# Designing an antibody Fv against an SH3b domain

The target is an SH3b domain-containing protein from Streptomyces termitum.

Target sequence: MAVKYYPVAPGYRLNVRSGPGTHYPVVRVLAEGATVPVHCQKPGEWVTGPYGTSCVWDSIGAGQYVSDSYVRTGSDGYVAPRCA

Starting Fv, numbered sequentially along each chain: VH: EVKLHQSGAELVNPGASVKISCKAPGYISSKLYIEWVKQRPGHGLEWIGEILVRNGVTNYNEKFKDKATFTADTSSNTAYMQLSSLTSDDSAVYYCAKDYIAYWGQGTTVTVSS VL: DIELTQSPSSMYASLGERVTITCKASQDIYSQLNWFQQKPGKSPKTLIYHTDDLMDGVPSRFSGSGSGQDYSLIISSLEFEDMGIYYCLQFYNTLRTFGGGTKLELK

A model of the two together, with the target as the first chain:
């Protein structure tokens, strides 16, 4: 049960937040063409991105979250365990 | 097994165009891409490009950008590939696929007559 | 472009034999590689998704492994119905590329 990597939508740079919302500080920015490990997912702020409007946020590392509406997971739902 | 359904075989004249359809069954994901692949004997498999069905955003293999045009109909969950200015080099089996090319359509044979 | 080099290009093997087919990428593809089988006149059938995930309905004698640039498809005990051509495919970057195929024939 290895962690799966998923690309950010083609053509987008993507802010990585310290929590599941745009009110959390940006801790780094992913370049175009980035691929991220999705360790777990949890609900947070509703964000509209290239894949539509979603409240799902992806944990890509400790204290590192991105909106699932920018991540090409192939699913509207969860593809990783819920975060604790 | 749930399969992508493609339109039937085409026999066409040189210089003409052909439009192939690919219908994804069941529930529509907002992240559904349909990807297109060309297969000819001796030339292996070649990725042509893809379309996000939700909004029509496309990514083309540069090799095919002047040959193929993708469209989609979100209400029917159907993608289309139009091939233009057909030559004998376009005679091939064309596949659609989804989910990072994990699920394949049955293929559409295009034959360009001489 | 990311090149995928499959080895061998063709092989003969006996029923019950363990078969290993390899796929080497020209750069790290972060385990974003599928294996599929194609029989004459048929559409491709994906066997392994994302390096090591067995697709539904695929016999457990098939397995995948690898990381970085080096990936393998393993058939633990060859069956008659496993005859066909095997391909790898990478989906790490937008431009998908395919291996050249490995034709598997029974002795």
């Amino acid at each position: 049960m290895a962690v799966k990597y998923y690309p950010v939508a083609p053509g987008y740079r993507l802010n990585v937040r310290s929590g599941p919302g745009t009110h959390y500080p940006v801790v780094r920015v992913l370049a175009e063409g980035a691929t991220v490990p999705v360790h777990c997912q949890k609900p947070g702020e509703w964000v509209t991105g290239p894949y539509g409007t979603s409240c799902v946020w992806d944990s890509i590392g400790a204290g590192q979250y991105v909106s699932d509406s920018y991540v090409r997971t192939g699913s509207d739902g969860y593809v990783a365990p819920r975060c604790a | 097994e749930v399969k992508l359904h493609q339109s039937g075989a085409e026999l066409v004249n040189p210089g003409a165009s052909v439009k192939i359809s690919c219908k994804a069954p069941g529930y529509i994901s907002s992240k559904l891409y349909i990807e297109w692949v060309k297969q000819r004997p001796g030339h292996g498999l070649e990725w042509i490009g893809e379309i996000l069905v939700r909004n029509g955003v496309t990514n083309y293999n540069e090799k095919f950008k002047d040959k193929a045009t993708f469209t989609a109909d979100t209400s029917s969950n159907t993608a289309y590939m139009q091939l233009s200015s057909l030559t004998s080099d376009d005679s091939a089996v064309y596949y659609c696929a989804k989910d990072y090319i994990a699920y394949w359509g049955q293929g559409t044979t295009v034959t360009v007559s001489s | 472009d990311i090149e995928l080099t499959q080895s061998p290009s063709s092989m003969y093997a006996s029923l019950g034999e363990r078969v290993t087919i390899t796929c080497k990428a020209s750069q790290d593809i972060y385990s974003q590689l599928n294996w599929f089988q194609q029989k004459p006149g048929k559409s491709p059938k994906t066997l392994i998704y994302h390096t090591d995930d067995l697709m539904d309905g695929v016999p457990s004698r098939f397995s995948g492994s690898g990381s970085g640039q080096d990936y393998s498809l393993i058939i633990s005990s060859l069956e008659f119905e496993d005859m066909g051509i095997y391909y790898c495919l990478q989906f790490y970057n937008t431009l998908r590329t395919f291996g050249g195929g490995t034709k598997l024939e029974l002795k």

All structures and binding effects here are model predictions, so experiments might show something different.

## The loops facing target Tyr51 and Arg72

The first mutant carries heavy-chain p.Tyr33Ser. In CDR-H1, Tyr33 hydrogen-bonds to target Tyr51 and rests against both that ring and target Arg72. Following this mutation, the target is predicted to be bound far worse than by the incumbent, the best design so far. No reliable complex emerges. Serine keeps a hydroxyl but probably lacks the reach and surface to engage both residues.

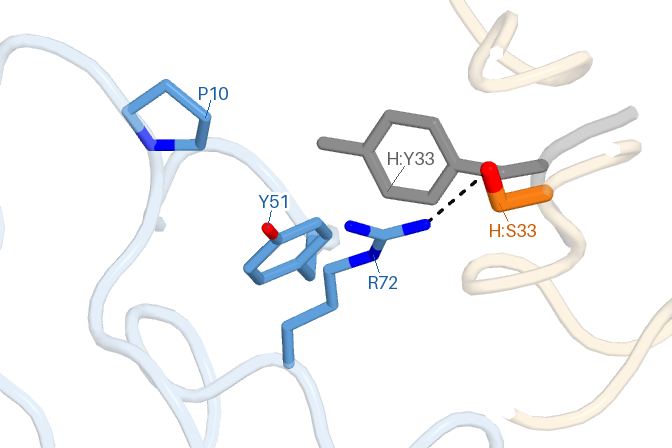
Heavy-chain p.Tyr33Ser, with the old side chain in gray, the new one in orange, and target Pro10, Tyr51 and Arg72 in blue. Only one of the repeated predictions is pictured each time, with dashes for its possible hydrogen bonds; only those that persist from model to model count as bonds in the text.

Heavy-chain p.Glu50Val and p.Tyr100Lys come next, with light-chain p.Asp53Leu. Glu50 in CDR-H2 forms a salt bridge with target Arg72, as Asp53 in CDR-L2 does with target Lys4. Tyr100 in CDR-H3 lies against target Pro7 and Arg72, hydrogen-bonding to the latter's backbone. Once these mutations are introduced, the predicted interaction weakens sharply. The binding mode is unresolved, but removing two acids and adding a lysine plausibly suits these positive target residues poorly.

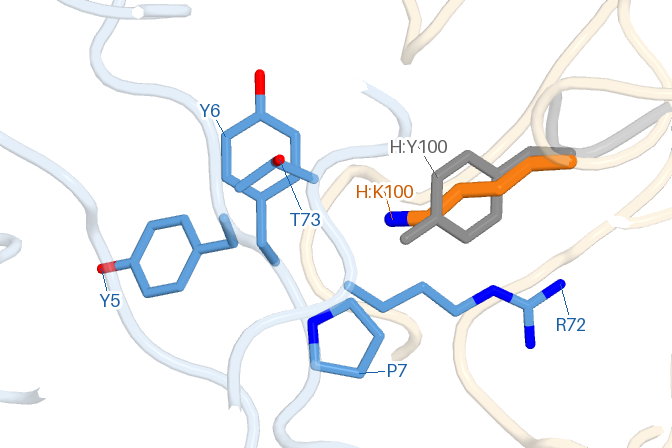
Heavy-chain p.Tyr100Lys, overlaid on the earlier design's pose, with target Tyr5, Tyr6, Pro7, Arg72 and Thr73.

Another mutant combines heavy-chain p.Ser29Ala and p.Arg54Val with light-chain p.Gln32Ile. Ser29 hydrogen-bonds to target Asp76, while Arg54 bonds to the backbone of target Pro50 and leans on target Tyr51. Gln32 only grazes target Tyr5 and Thr35. This variant loses much of its predicted affinity. It cannot be placed with confidence, perhaps because neither new heavy-chain side chain can donate a hydrogen bond.

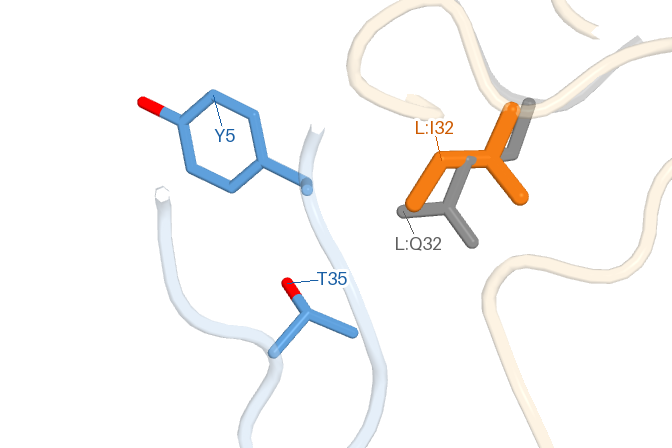
Light-chain p.Gln32Ile beside target Tyr5 and Thr35.

Heavy-chain p.Ser29Gly and p.Tyr33Leu are tried with light-chain p.Gln32Ser. They replace, respectively, a partner of target Asp76, the ring against target Tyr51 and Arg72, and a marginal contact. Following these changes, the target is expected to be bound much worse than by the incumbent. No dependable pose results. Leucine may be a poor substitute for a flat, hydrogen-bonding ring, although the other mutations could contribute.

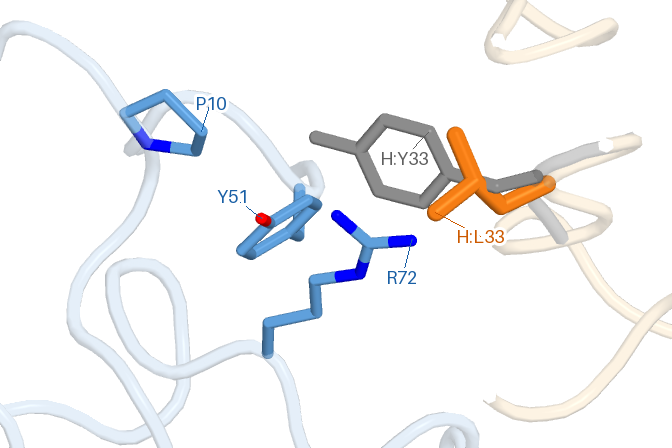
Heavy-chain p.Tyr33Leu, superimposed on the earlier design's pose, with target Pro10, Tyr51 and Arg72.

## CDR-H1 and the target's Asp68 to Asp76 stretch

Heavy-chain p.Ser30Arg and p.Lys31Asn accompany light-chain p.His50Gln. Ser30 hydrogen-bonds to target Asp76 and the backbone of target Tyr51, and His50 touches target Lys4. Lys31 lies along target Tyr51, Gly74 and Ser75, forms a salt bridge with target Asp68, and hydrogen-bonds to target Thr73 and the backbones of Asp68 and Val71. With these mutations in place, the modelled interaction weakens greatly. The geometry is uncertain, but a short, neutral asparagine seems unlikely to maintain the lysine's network.

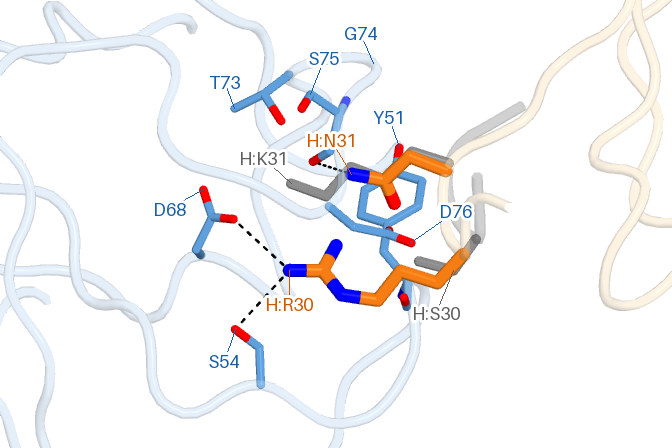
Heavy-chain p.Lys31Asn and p.Ser30Arg among target Tyr51, Ser54, Asp68 and Thr73 through Asp76.

The next mutant has heavy-chain p.Lys31Arg, p.Glu35Arg and p.Tyr100Phe. Lys31 holds the network around target Asp68, Glu35 forms a salt bridge with target Arg72, and Tyr100 touches target Pro7 and Arg72. The variant suffers a large loss of computed affinity. It has no trustworthy pose. Charge reversal at position 35 could repel target Arg72, and the broader arginine tip might fit badly at 31.

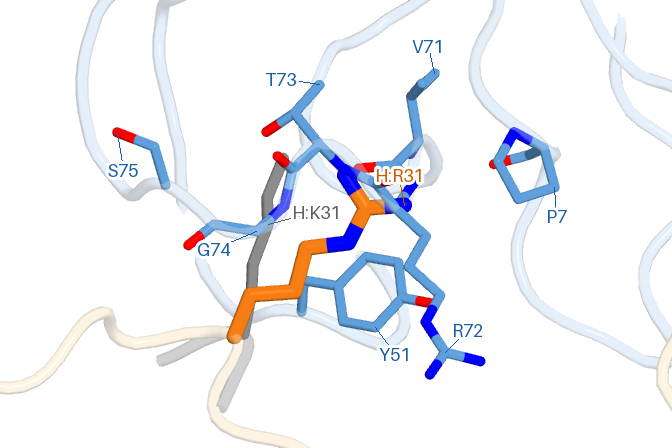
Heavy-chain p.Lys31Arg, placed on the earlier design's pose, with target Pro7, Tyr51 and Val71 through Ser75.

Heavy-chain p.Lys31Arg is also tested with p.Arg54Gly and p.Asn55Ser in CDR-H2, where Arg54 contacts target Pro50 and Tyr51 and Asn55 just brushes target Pro50. Following these mutations, predicted binding is far poorer than the incumbent's. Again the complex is ill-defined. Positive charge alone may not suffice at position 31, but the CDR-H2 changes prevent a firm conclusion.

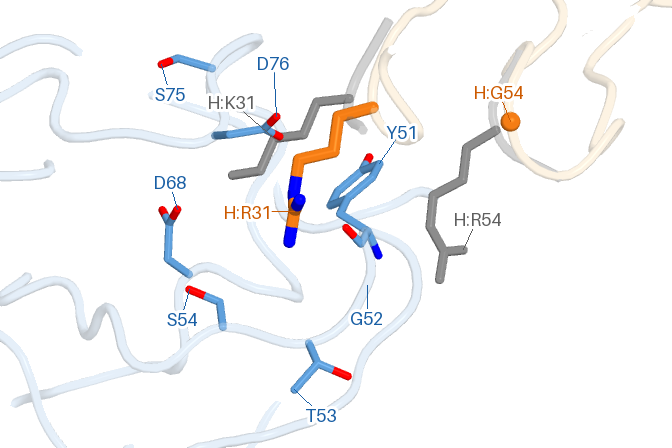
Heavy-chain p.Lys31Arg and p.Arg54Gly, overlaid on the earlier design's pose, with target Tyr51 through Ser54, Asp68, Ser75 and Asp76.

## CDR-H3 and the flanking loops

Heavy-chain p.Tyr100Phe now appears alone, removing the hydroxyl from the residue that lies against target Pro7 and Arg72 and bonds to the Arg72 backbone. Once it is introduced, the predicted interaction strengthens, and this mutant becomes the incumbent. Phe100 keeps both packing contacts without the hydrogen bond. The contacts do not explain the gain, though burying a hydroxyl may cost more than its bond repays. The earlier triple mutant containing Phe100 therefore probably suffered from its arginines.

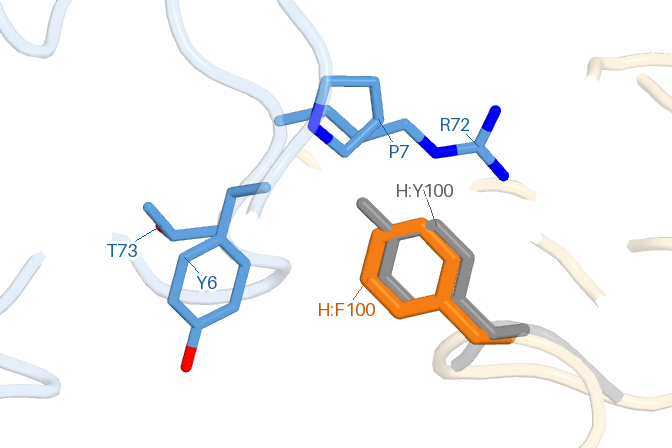
Heavy-chain p.Tyr100Phe beside target Tyr6, Pro7, Arg72 and Thr73.

On that background come heavy-chain p.Ser30Lys and p.Leu52Phe with light-chain p.Ser31Asn. Heavy-chain Ser30 bonds to target Tyr51 and Asp76, Leu52 rests on target Tyr51, and light-chain Ser31 has no lasting contact. This variant gains a great deal of predicted affinity, and all three mutations are carried forward.

Heavy-chain Lys30 gives up the serine's side-chain bonds but reaches the backbone of target Thr53, packing against target Asp76 and keeping its own backbone bond to it. Phe52 sits on target Tyr51, which heavy-chain Arg54 no longer packs against, and Phe100 adds target Tyr6. Light-chain Asn31 touches target Ala2 and bonds to the backbone of target Val3, while light-chain Asp52 now meets Ala2 and bonds to its backbone. The wider hold on the target's N-terminal end may help, but no single mutation can be credited.

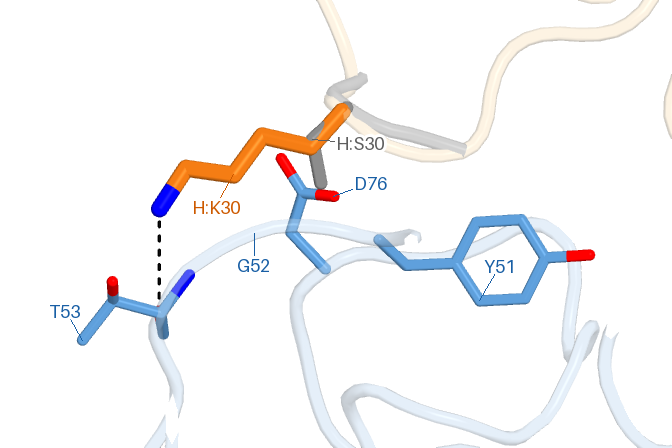
Heavy-chain p.Ser30Lys with target Tyr51, Gly52, Thr53 and Asp76.

Heavy-chain p.Phe100Asn replaces the ring that now lies against target Tyr6, Pro7 and Arg72. Following this mutation, the target is predicted to be bound much less well than by the incumbent. No convincing pose is found. A small polar amide probably cannot cover the surface that an aromatic ring does.

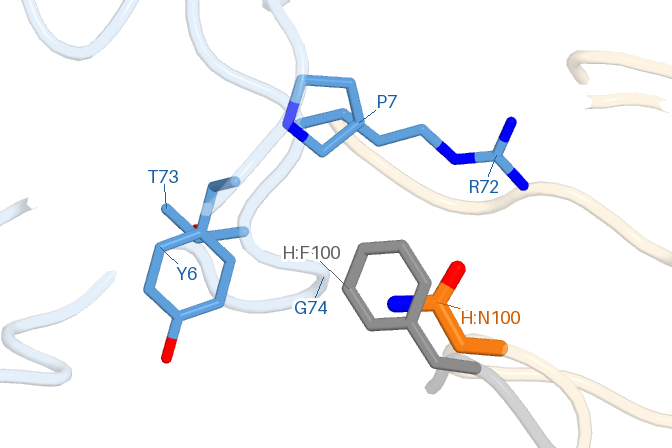
Heavy-chain p.Phe100Asn with target Tyr6, Pro7 and Arg72 through Gly74.

Heavy-chain p.Phe100Val alters the same contact, alongside light-chain p.Tyr30Trp and p.Asp52Glu. Tyr30 rests on target Tyr5, and Asp52 touches target Met1 and Ala2, bonding to the Ala2 backbone. Once these are introduced, the computed interaction weakens severely. The arrangement is uncertain. Valine may be too small despite being hydrophobic, or the larger light-chain residues may crowd the target.

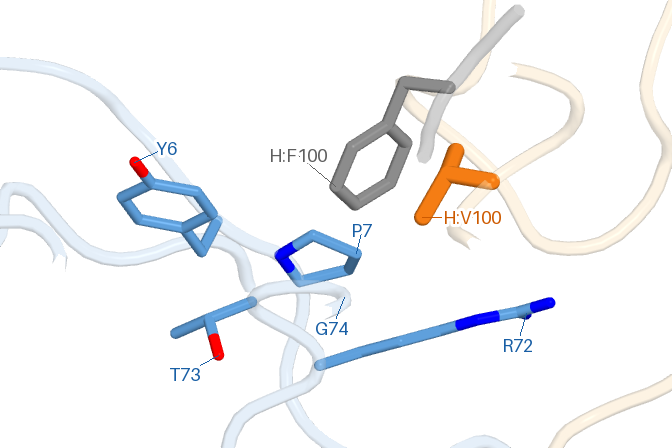
Heavy-chain p.Phe100Val with target Tyr6, Pro7 and Arg72 through Gly74.

## Around target Arg72 and Tyr5

Heavy-chain p.Glu35Tyr is combined with p.Tyr30Leu and p.Leu33Phe in the light chain's CDR-L1. Glu35 pairs with target Arg72, Tyr30 touches target Tyr5, and Leu33 makes no stable target contact. The variant gains predicted affinity and becomes the incumbent. Heavy-chain Tyr35 trades the salt bridge for a hydrogen bond to target Arg72. Light-chain Leu30 reaches both target Tyr5 and Thr35, Phe33 still has no steady contact, and light-chain Asp53 loses its packing on target Lys4 but keeps the salt bridge. A charge at heavy-chain 35 thus appears dispensable, though the source of the gain is not isolated.

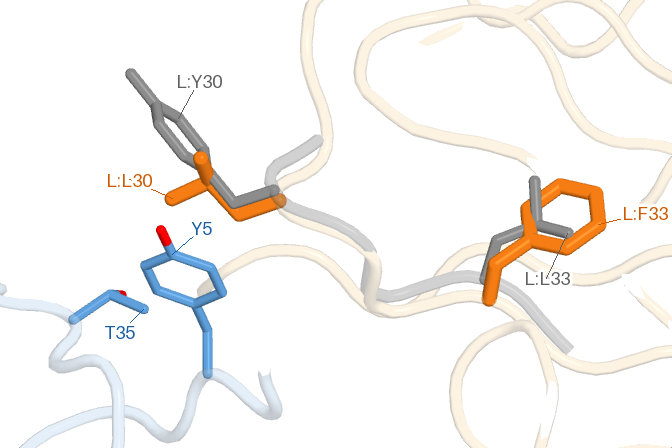
Light-chain p.Tyr30Leu and p.Leu33Phe, shown with target Tyr5 and Thr35.

Heavy-chain p.Glu50Phe replaces the other residue that began with a salt bridge to target Arg72. Following it, modelled binding falls far below the incumbent's. Phe50 scarcely reaches the arginine, and hydrogen bonds are lost from heavy-chain Lys30 to target Thr53 and from light-chain Asn31 to target Val3. Arg72 probably needs this countercharge, especially with positive light-chain Arg96 nearby.

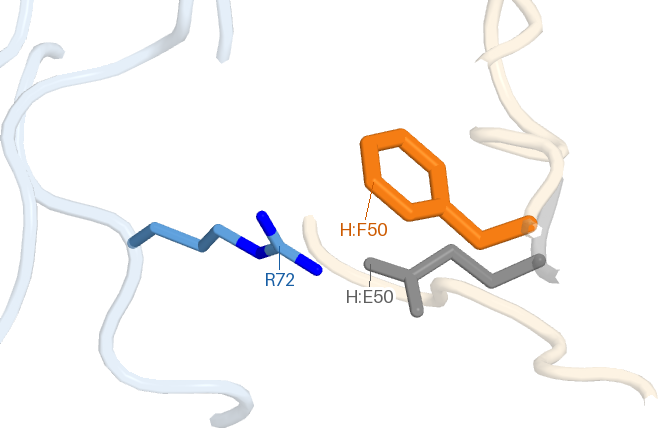
Heavy-chain p.Glu50Phe and target Arg72.

The next mutant joins heavy-chain p.Arg54Asp to light-chain p.Leu30Glu and p.Arg96Ser. Arg54 now only skims target Pro50, Tyr51 and Gly52, Leu30 packs against target Tyr5 and Thr35, and Arg96 in CDR-L3 sits near the like charge of target Arg72. Once these mutations are made, the predicted interaction weakens drastically. No pose is reliable. Any relief from repulsion may be outweighed by putting a charge at a packing site, or Arg96 may support the Fv's own structure.

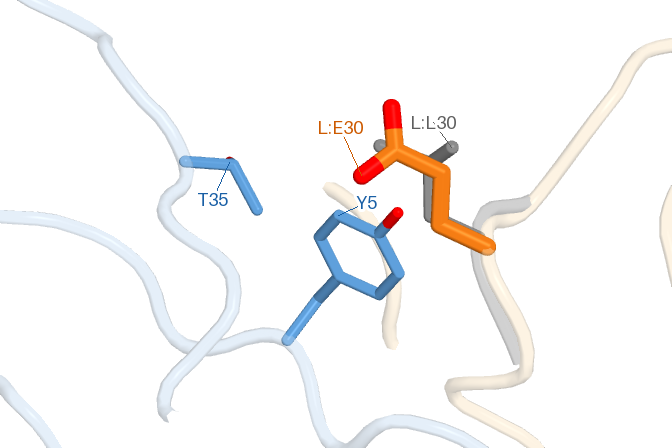
Light-chain p.Leu30Glu, superimposed on the earlier design's pose, with target Tyr5 and Thr35.

## CDR-H1 and its light-chain companions

Heavy-chain p.Lys31Trp changes only the lysine that pairs with target Asp68 and bonds to target Val71 and Thr73. This variant loses substantial predicted affinity. Trp31 packs against target Tyr51, Gly74, Ser75 and Asp76, but the salt bridge and hydrogen bonds vanish. Heavy-chain Lys30 also loses target Asp76, although light-chain Asn31 regains contact with target Ala2. Extra surface apparently cannot replace a slender, charged donor here.

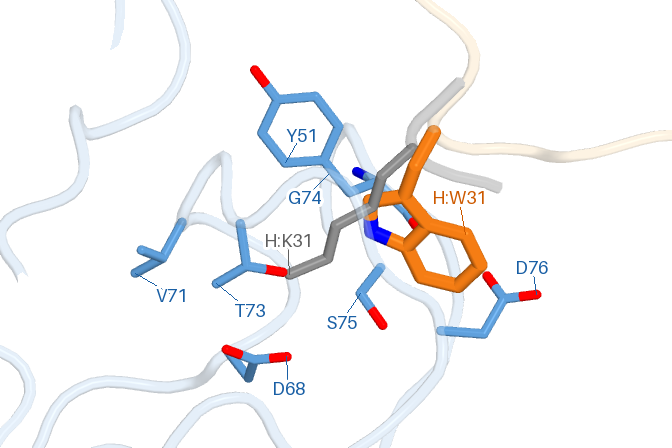
Heavy-chain p.Lys31Trp among target Tyr51, Asp68, Val71 and Thr73 through Asp76.

Heavy-chain p.Tyr33Pro is tried with light-chain p.Asn31Val and p.Asp53Tyr. The old residues engage, respectively, target Tyr51 and Arg72, the backbone of target Val3, and the charge of target Lys4. Following these mutations, the target is expected to be bound far worse than by the incumbent. The complex is unresolved. Each change removes a polar partner, and proline might also distort CDR-H1.

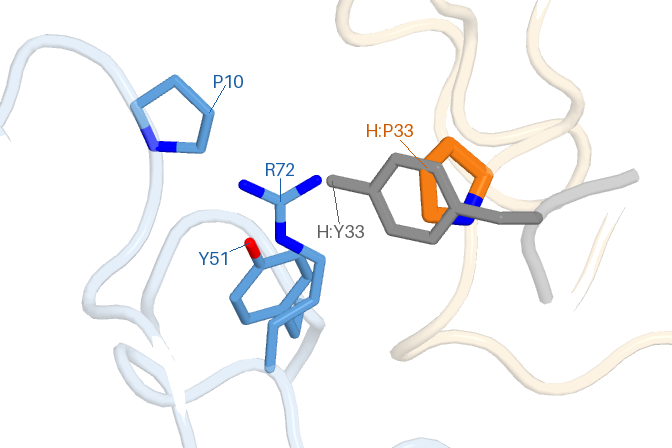
Heavy-chain p.Tyr33Pro with target Pro10, Tyr51 and Arg72.

Heavy-chain p.Tyr33Asp and p.Tyr35Ile come with light-chain p.Leu30Phe. Both tyrosines contact target Arg72, Tyr33 also holds target Tyr51, and Leu30 lies against target Tyr5 and Thr35. Once these are introduced, the predicted interaction weakens greatly. No credible pose emerges. An acid near the arginine seemingly cannot make up for two lost tyrosines, though light-chain Phe30 may share responsibility.

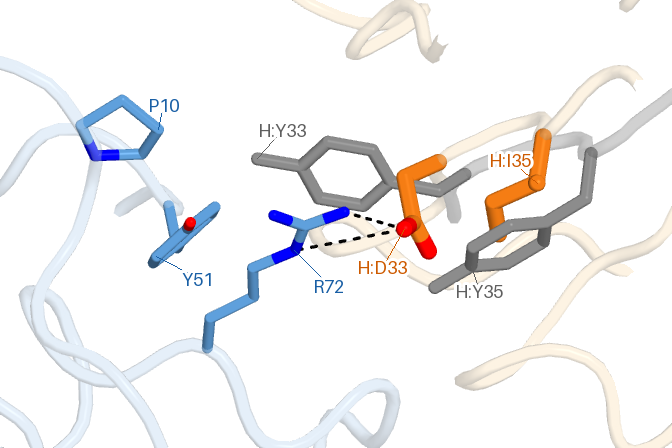
Heavy-chain p.Tyr33Asp and p.Tyr35Ile with target Pro10, Tyr51 and Arg72.

## What this target wants from a binder

The best design carries heavy-chain p.Ser30Lys, p.Glu35Tyr, p.Leu52Phe and p.Tyr100Phe, with light-chain p.Tyr30Leu, p.Ser31Asn and p.Leu33Phe. It has a confidently modelled interface and is predicted to bind far better than the starting Fv.

Its sequence: VH: EVKLHQSGAELVNPGASVKISCKAPGYISKKLYIYWVKQRPGHGLEWIGEIFVRNGVTNYNEKFKDKATFTADTSSNTAYMQLSSLTSDDSAVYYCAKDFIAYWGQGTTVTVSS VL: DIELTQSPSSMYASLGERVTITCKASQDILNQFNWFQQKPGKSPKTLIYHTDDLMDGVPSRFSGSGSGQDYSLIISSLEFEDMGIYYCLQFYNTLRTFGGGTKLELK

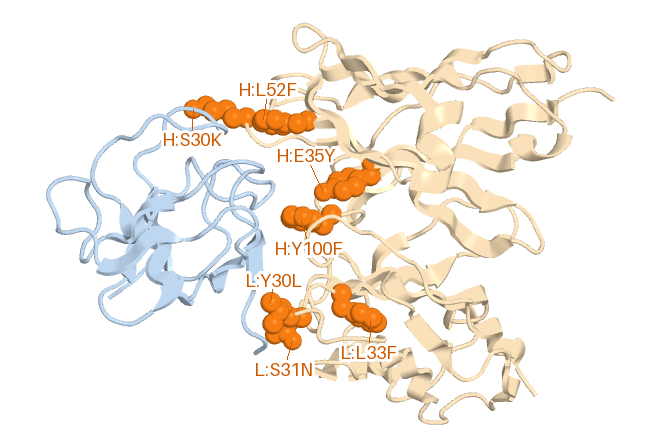
The whole final complex, with the target in pale blue, the binder in pale orange and side chains that differ from the start as orange spheres.

The predictions favor four heavy-chain anchors, each supported by single mutants: Lys31 for the polar site around target Asp68, Tyr33 against target Tyr51 and Arg72, Glu50 as the countercharge to Arg72, and an aromatic ring at 100 against target Tyr6 and Arg72, with phenylalanine preferred to tyrosine.

Other favored residues are supported only in combination. In the heavy chain, Lys30 reaches the backbone of target Thr53, Tyr35 hydrogen-bonds to target Arg72, and Phe52 covers target Tyr51. In the light chain, Leu30 packs against target Tyr5 and Thr35, and Asn31 bonds to the backbone of target Val3. Unchanged light-chain His50, Asp52 and Asp53 complete the modelled hold on the target's N-terminal end.

The predictions argue against shrinking the rings at heavy-chain 33 and 100, or trading the charges at heavy-chain 31 and 50 for bulk. Even arginine at heavy-chain 31 is unsupported, though it was never tested alone.